Scientist: What surface of the target does the binder cover?

Colleague: The target is a chromosome partitioning protein from Alphaproteobacteria. The two-helix minibinder lies along its C-terminal helix and an adjoining hydrophobic patch bordered by polar side chains. Every structure and binding outcome here is computed, and none is measured.

Scientist: The target sequence is: MAVISFMTTKGGSGKTTGSILFSTILAEQGASVCMIDADPNQPLVGWSTEALYPSSLTIIGDVHEDNILDMIEEQSAKHMFVVIDLEGSANLSTGYALTQSDLILIPLQPSKLDANEAAKTLKFILRQEKSSGKTISARAFWARTQAAYITRSTHDIGSQFEEAGIRFLKTSLIEREAFRGIFNYGRTLENLTNQQVPSLKKAKENATSFTNEIISLLKENRT

The starting binder is: MEFDIELLDALLNALSDLLNFFLDDGDGRFSPEQRQRPRRRFERAERRFERERRRRRRRRRRRRR

Computed backbone of the complex, before any changes:
């Protein structure tokens, strides 16, 4: 019933970490979640082949422009949340997902910022708004941050997004061994152990705050 | 259409309350009954959502036949 897309800038990363954290936090609470792997490299499908995750989480792949609209409609009728993991390319599948989503989430990584790619992403979103006649609700968030790491270039690109009308989440995803552990061990934060990763409690708090902020935005967008 | 909006809003409220409780209970300060209240609210909202979802799937199958 709620459709959320995670979309990175071209050449960026962090979308799959964000989409898995959001989806698995909800699924571990028993929410019905479908993740649609719309990235040609299929990182979610790859993860799911050996991962341990709740039965309330469904992961589907084999997504292309010919089926993505029907897939979103079908899955949104079956699940509480549909979470789409998008490639950062300006293509038909991405455009369809943007116009069908209740919220778009755009990770930005301080160490991998590219002002030209950020500008292309913003321009693509604006063009989708014009062509569809729909307002696209989007938020950016900082991914793989260190707690005290803010540079001039992160401020400048952050301002570029805000001038284009894309606000940031208050919650950043901190760079953490536990988040890498999800992929390295094929686990969720709930079924990782302190022997596998350090600071698991803080990782759960970071990811839960991130997830709760997204839920709050979904509530606002429906009034 | 309006029922769907109200149902999803109730579910999001219950889920947000549950997640906020999880964050607040980091030190294990709350009683078992305090932990069960947000869980029960969410479970009620989820059961209501699931009933409506099943009812709509049956309507769609009838229309396609």
């Amino acid at each position: 019933m709620a459709v959320i897309s995670f979309m990175t800038t071209k050449g960026g990363s962090g979308k799959t970490t964000g989409s898995i954290l959001f989806s698995t936090i909800l699924a571990e609470q028993g929410a019905s979640v479908c993740m649609i792997d719309a990235d040609p490299n299929q990182p979610l499908v790859g993860w799911s082949t050996e991962a341990l995750y709740p039965s309330s989480l469904t992961i589907i792949g084999d997504v292309h422009e010919d089926n993505i609209l029907d897939m979103i409609e079908e899955q949104s009728a079956k699940h509480m949340f549909v979470v789409i993991d998008l490639e950062g390319s300006a293509n038909l599948s991405t455009g369809y997902a943007l116009t069908q989503s209740d919220l778009i989430l755009i990770p930005l990584q301080p160490s991998k910022l590219d002002a030209n790619e950020a500008a292309k992403t913003l321009k693509f979103i604006l063009r989708q708004e014009k062509s569809s006649g729909k307002t696209i609700s989007a938020r950016a968030f900082w991914a793989r941050t260190q707690a005290a790491y803010i540079t001039r270039s992160t401020h400048d690109i952050g301002s570029q997004f805000e001038e284009a009308g894309i606000r940031f989440l208050k919650t950043s995803l901190i760079e953490r061994e536990a988040f890498r552990g999800i992929f390295n061990y094929g686990r969720t934060l709930e079924n990782l152990t302190n022997q596998q990763v350090p600071s698991l409690k803080k990782a759960k708090e970071n990811a839960t705050s991130f997830t709760n902020e997204i839920i709050s935005l979904l509530k606002e967008n429906r009034t | 259409m309006e029922f769907d909006i109200e149902l999803l809003d109730a579910l999001l409220n219950a889920l947000s309350d549950l997640l906020n409780f999880f964050l607040d209970d980091g030190d294990g300060r709350f009683s078992p009954e305090q932990r069960q209240r947000p869980r029960r609210r969410f479970e009620r909202a989820e059961r209501r959502f699931e009933r409506e979802r099943r009812r709509r799937r049956r309507r769609r199958r009838r229309r396609r036949r």

The binder's Leu8, in its first helix, touches the target's Met1 and Arg222. Could phenylalanine in place of Leu8 cost it some grip?

Colleague: No, the predicted grip tightens. The ring keeps both neighbors and reaches the target's Ala2, probably filling space that leucine leaves empty. This mutant becomes the parent sequence, the best so far, on which further mutations build.

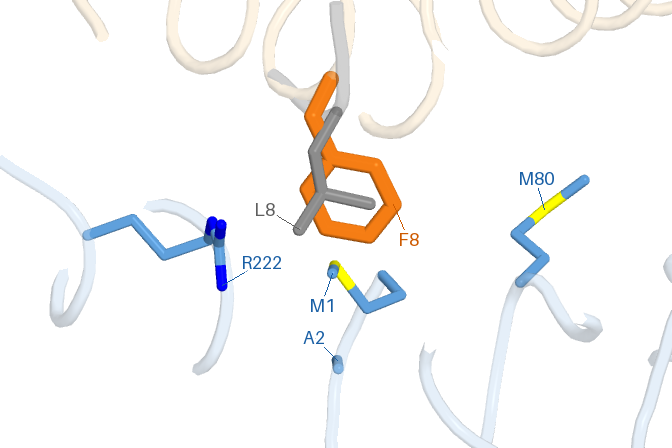
Phenylalanine in place of Leu8 near the target's Met1, Ala2, Met80 and Arg222, with the old side chain gray, the new one orange and target residues blue. The close-ups each come from a single predicted structure, whose polar contacts are dashed; the text counts only contacts that most of the models share.

Scientist: The binder's Leu12 nestles among the target's Phe81, Ile215, Leu218 and Lys219, while Glu46, in its second helix, meets Met80. Is tryptophan in place of Leu12, with tyrosine in place of Glu46, an upgrade?

Colleague: No, a predicted downgrade. Tyrosine keeps the target's Met80 and tryptophan adds Ala2 and Arg222, but the binder's Phe8 loses Ala2, and its Ser16 and Arg39 each lose a hydrogen bond. The bulky indole may crowd the interface, though tyrosine could contribute.

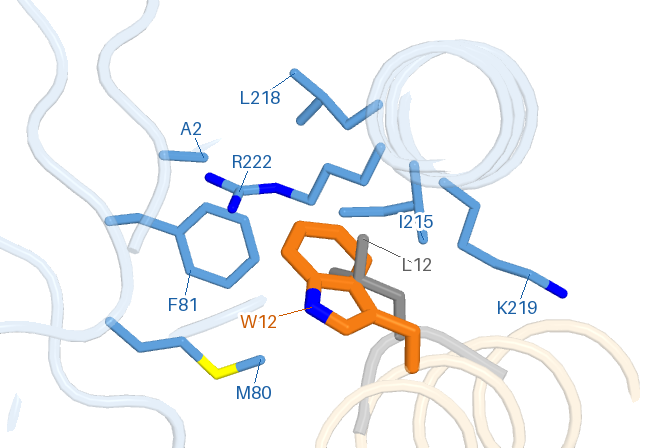
Tryptophan in place of Leu12 near the target's Phe81, Ile215, Leu218 and Lys219.

Scientist: Take valine in place of Phe8, alanine in place of Leu23 and tyrosine in place of Phe42. Besides Phe8's contacts, Leu23 touches the target's Glu205 and Thr208, and Phe42 its Ala31. Does this mutant bind more or less avidly than the parent sequence?

Colleague: Far less avidly, by prediction, with no reliable placement on the target. Shrinking two hydrophobic side chains plausibly removes too much buried surface, but no single mutation can be blamed.

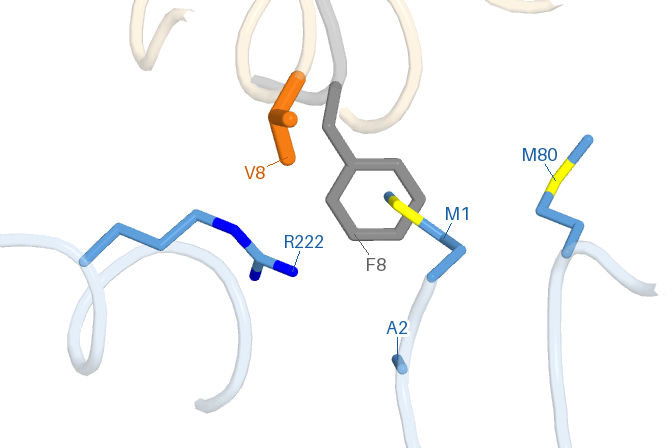
Valine in place of Phe8 near the target's Met1, Ala2, Met80 and Arg222.

Scientist: The binder's Asp4 has no stable partner, Asn20 hydrogen-bonds to the target's Asn212, and Arg53 to the backbone of Ala77 and Lys78. Could histidine in place of Asp4, threonine in place of Asn20 and alanine in place of Arg53 boost avidity?

Colleague: Yes, they likely boost modelled binding, and all three carry forward. Histidine grazes the target's Met1, threonine keeps the Asn212 bond, and alanine gives up arginine's contacts. The binder's Phe49 gains Met80, and Phe22 trades Gln29 for Thr208. These shifts don't clearly explain the gain.

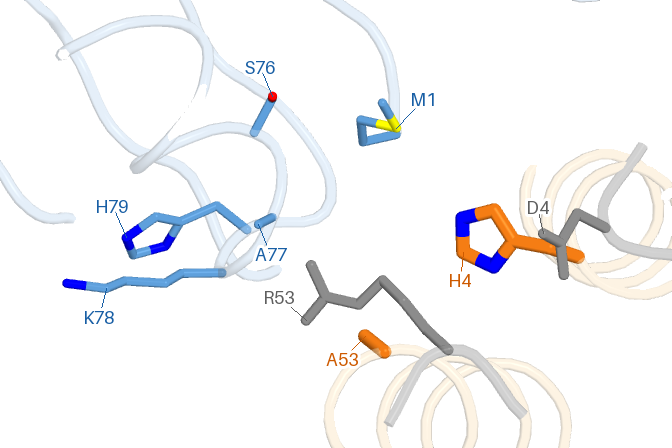
Alanine in place of Arg53 and histidine in place of Asp4, with the target's Met1, Ala77 and Lys78.

Scientist: Return to the binder's Leu12, beside the target's Phe81 and Ile215. How would you describe the impact of serine in place of Leu12?

Colleague: Strongly negative, most likely, as the prediction no longer settles on a bound arrangement. A small polar side chain presumably leaves that hydrophobic pocket unfilled. Since this mutation comes alone, it marks Leu12 as an anchor.

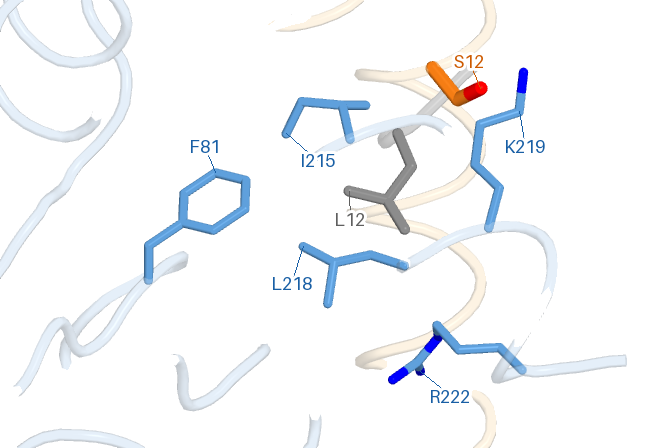
Serine in place of Leu12, overlaid on the earlier design's pose near the target's Phe81, Ile215 and Leu218.

Scientist: The binder's Leu11 rests against the target's Met80. Could glutamate in place of Leu11 loosen the grip?

Colleague: Yes, the computed grip loosens. Glutamate still reaches the target's Met80, but the binder's Glu46 no longer does. A carboxylate is probably a poor cover for greasy methionine.

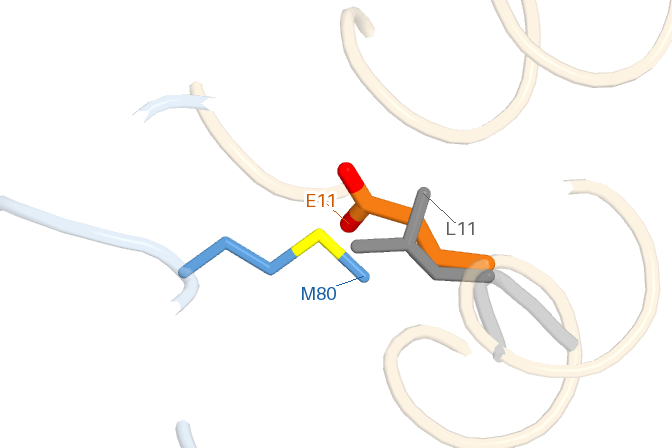
Glutamate in place of Leu11 beside the target's Met80.

Scientist: The binder's own Met1 makes no lasting contact with the target. Is lysine in place of Met1 an upgrade?

Colleague: Yes, a predicted upgrade, and it joins the parent sequence. Lysine finds no steady partner either, so the contacts leave this unexplained.

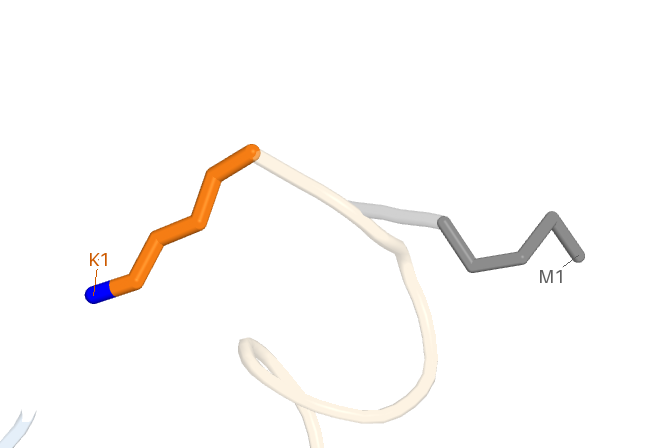
Lysine in place of the binder's Met1, with the old binder overlaid on the new pose and no target residue close enough to draw.

Scientist: Now isoleucine in place of Leu12, serine in place of Phe42 and histidine in place of Glu50. The originals touch the target's Phe81 pocket, Ala31 and Met80, respectively. Is binding more or less avid?

Colleague: Much less avid in the model, which yields no trustworthy complex. Isoleucine branches near the backbone and may fit the pocket poorly, while serine removes an aromatic contact. Their effects can't be separated from histidine's.

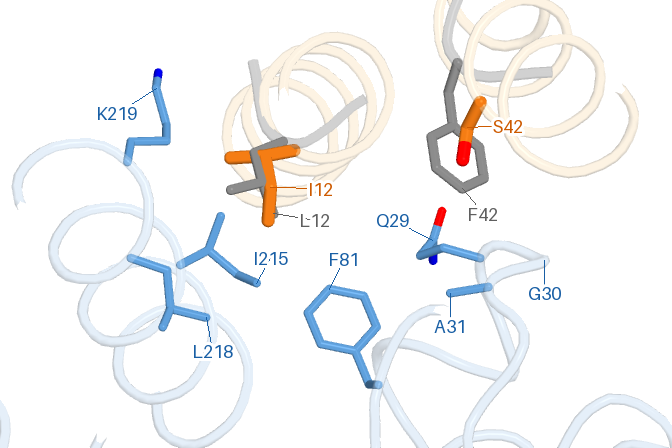
Isoleucine in place of Leu12 and serine in place of Phe42, near the target's Ala31, Phe81 and Ile215.

Scientist: The binder's Leu19 lies against the target's Thr208, Thr211 and Asn212, and Glu46 against Met80. Could phenylalanine in place of Leu19, with arginine in place of Glu46, boost avidity?

Colleague: Yes, predicted binding improves, and both are kept. Phenylalanine retains leucine's neighbors and adds the target's Ile25, Leu26 and Gln29, while arginine stays on Met80. Bridging two target helices with one ring is a plausible cause, though arginine may share the credit.

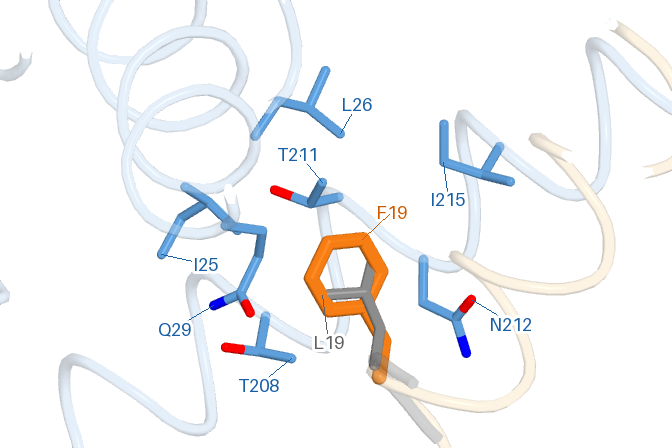
Phenylalanine in place of Leu19 among the target's Ile25, Leu26, Gln29, Thr208, Thr211 and Asn212.

Scientist: The binder's Thr20 hydrogen-bonds to the target's Asn212, Phe49 touches Met1 and Met80, and Arg60 pairs with Glu73. What is the impact of tyrosine in place of Thr20, valine in place of Phe49 and glutamate in place of Arg60?

Colleague: Negative, the prediction suggests. Tyrosine leans on the target's Asn212 without the hydrogen bond, valine keeps only Met80, and the charge reversal ends the salt bridge. Any of these losses could matter.

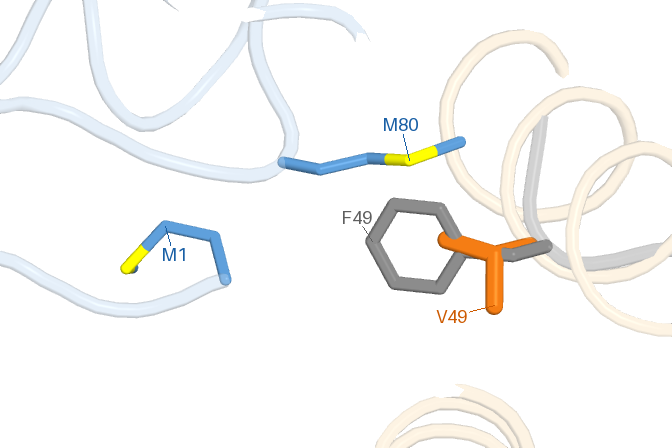
Valine in place of Phe49 near the target's Met1 and Met80.

Scientist: The binder's Phe3 has no regular target neighbor. Could alanine in place of Phe3 cost any grip?

Colleague: No, the expected grip stays about as before, and the parent sequence stands. Alanine also stays clear, and although the binder's Ile5 gains a backbone hydrogen bond with the target's Arg222, it brings no evident benefit. The ring seems dispensable.

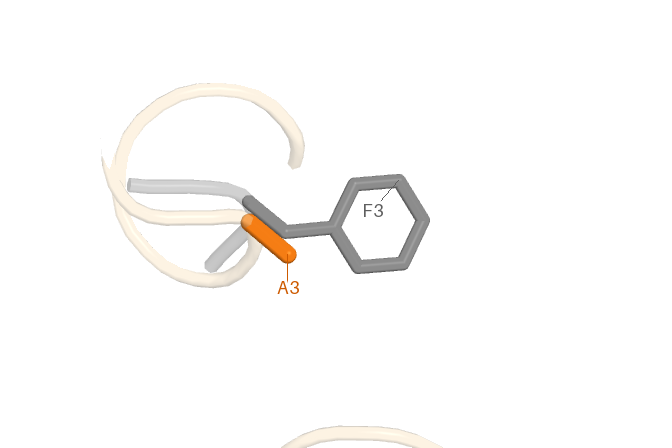
Alanine in place of Phe3, with no target residue close enough to draw.

Scientist: The binder's Arg39 hydrogen-bonds to the side chain and backbone of the target's Gln29. Is lysine in place of Arg39 an upgrade?

Colleague: No, more of a sidegrade in the prediction, so it isn't adopted here. Lysine holds neither bond, which suggests they add little, perhaps because water can satisfy the same groups.

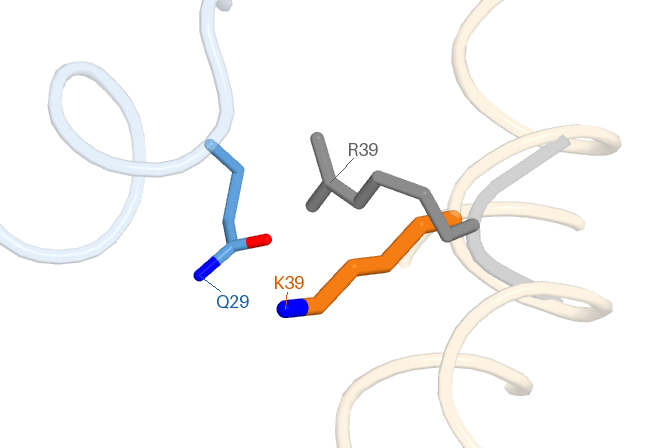
Lysine in place of Arg39 near the target's Gln29.

Scientist: The binder's Leu11 covers the target's Met80, and Ser16 hydrogen-bonds to Asn212. With alanine in place of Leu11 and asparagine in place of Ser16, is binding more or less avid?

Colleague: It is predicted to be far less avid. The binder shifts, so alanine meets the target's Ile215 and asparagine only brushes Asn212. The binder's Phe8 loses Met1, Met80 and Arg222, while His4 picks up Met1 and Arg222. Lost bulk at one position or added bulk at the other may unseat the helix.

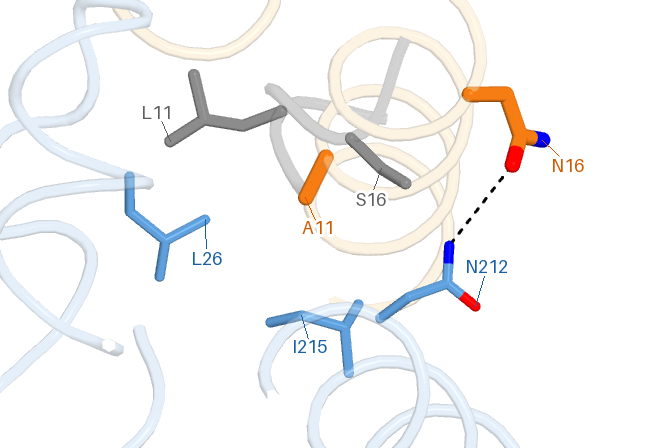
Asparagine in place of Ser16 and alanine in place of Leu11 near the target's Leu26, Asn212 and Ile215, with the old binder overlaid on the new pose.

Scientist: The binder's Ile5 skims the target's Arg222, Arg39 bonds to Gln29, and Arg57 to the backbone of Ala77. Could glutamate in place of Ile5, lysine in place of Arg39 and leucine in place of Arg57 boost avidity?

Colleague: Yes, computed binding rises, and all three enter the parent sequence. Glutamate forms a salt bridge and a backbone hydrogen bond with the target's Arg222, and leucine makes a nonpolar contact with Ala77. Lysine again lets go of Gln29. It is neutral alone, so the gain probably comes from one or both of the others.

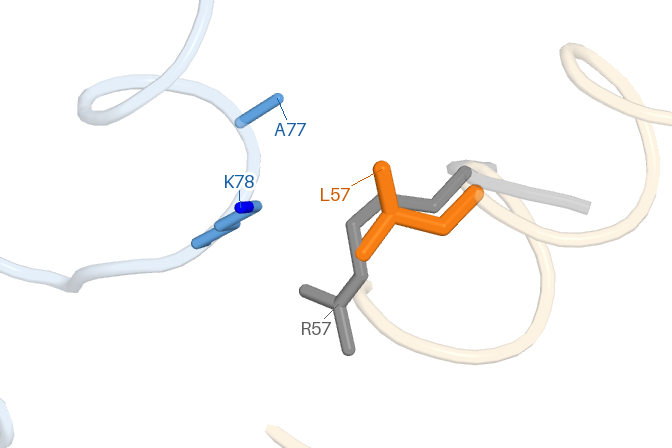
Leucine in place of Arg57 beside the target's Ala77 and Lys78.

Scientist: The binder's Leu23 touches the target's Glu205, Thr208 and Ser209, and Phe49 touches Met80. How would you describe the impact of tyrosine in place of Leu23 with isoleucine in place of Phe49?

Colleague: Most likely negative in the model. Isoleucine keeps the target's Met80, but tyrosine retains only Thr208, and the binder's Phe22 loses Lys204, Glu205 and Thr208. Tyrosine may pry that end of the helix away, though isoleucine could also play a part.

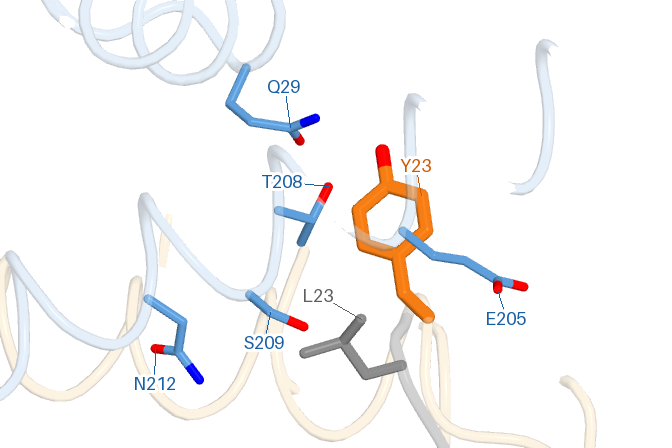
Tyrosine in place of Leu23 near the target's Glu205, Thr208 and Ser209.

Scientist: Which design is best overall?

Colleague: The parent sequence that gained Glu5, Lys39 and Leu57. It is predicted to bind far better than the starting binder, with a confidently modelled interface. Its sequence is: KEFHEELFDALLNALSDLFTFFLDDGDGRFSPEQRQRPKRRFERARRRFEREARRRLRRRRRRRR

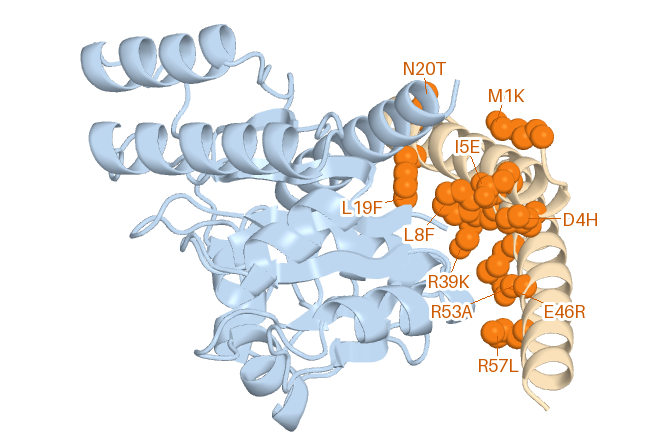
The whole final complex, with the target pale blue, the binder pale orange and side chains that differ from the start as orange spheres.

Scientist: What does this target want from a binder?

Colleague: The predictions favor a hydrophobic stripe along the binder's first helix. Leu12 anchors it in the target's Phe81 pocket, Phe8 covers Met1 and Ala2, Leu11 shields Met80, and Leu15 meets Leu26. Further along, Phe19 spans two target helices, and Phe22 and Leu23 lie against Thr208. From the binder's second helix, Phe42, Phe49 and Leu57 add nonpolar contacts with the target's Ala31, Met80 and Ala77.

Around that core, they favor small hydrogen-bonding side chains at binder positions 16 and 20, facing the target's Asn212, and acidic ones at 5 and 9, facing Arg222, though none of these is isolated by a single mutation. Positions 3 and 39 look tolerant.

The clearest things to avoid are a small polar residue at binder position 12 and a negative charge at 11. Mutants with tryptophan or isoleucine at 12, tyrosine at 20 or 23, or smaller side chains at 8, 11, 23, 42 or 49 also fare worse in the predictions, but always alongside other mutations, so those warnings are less certain.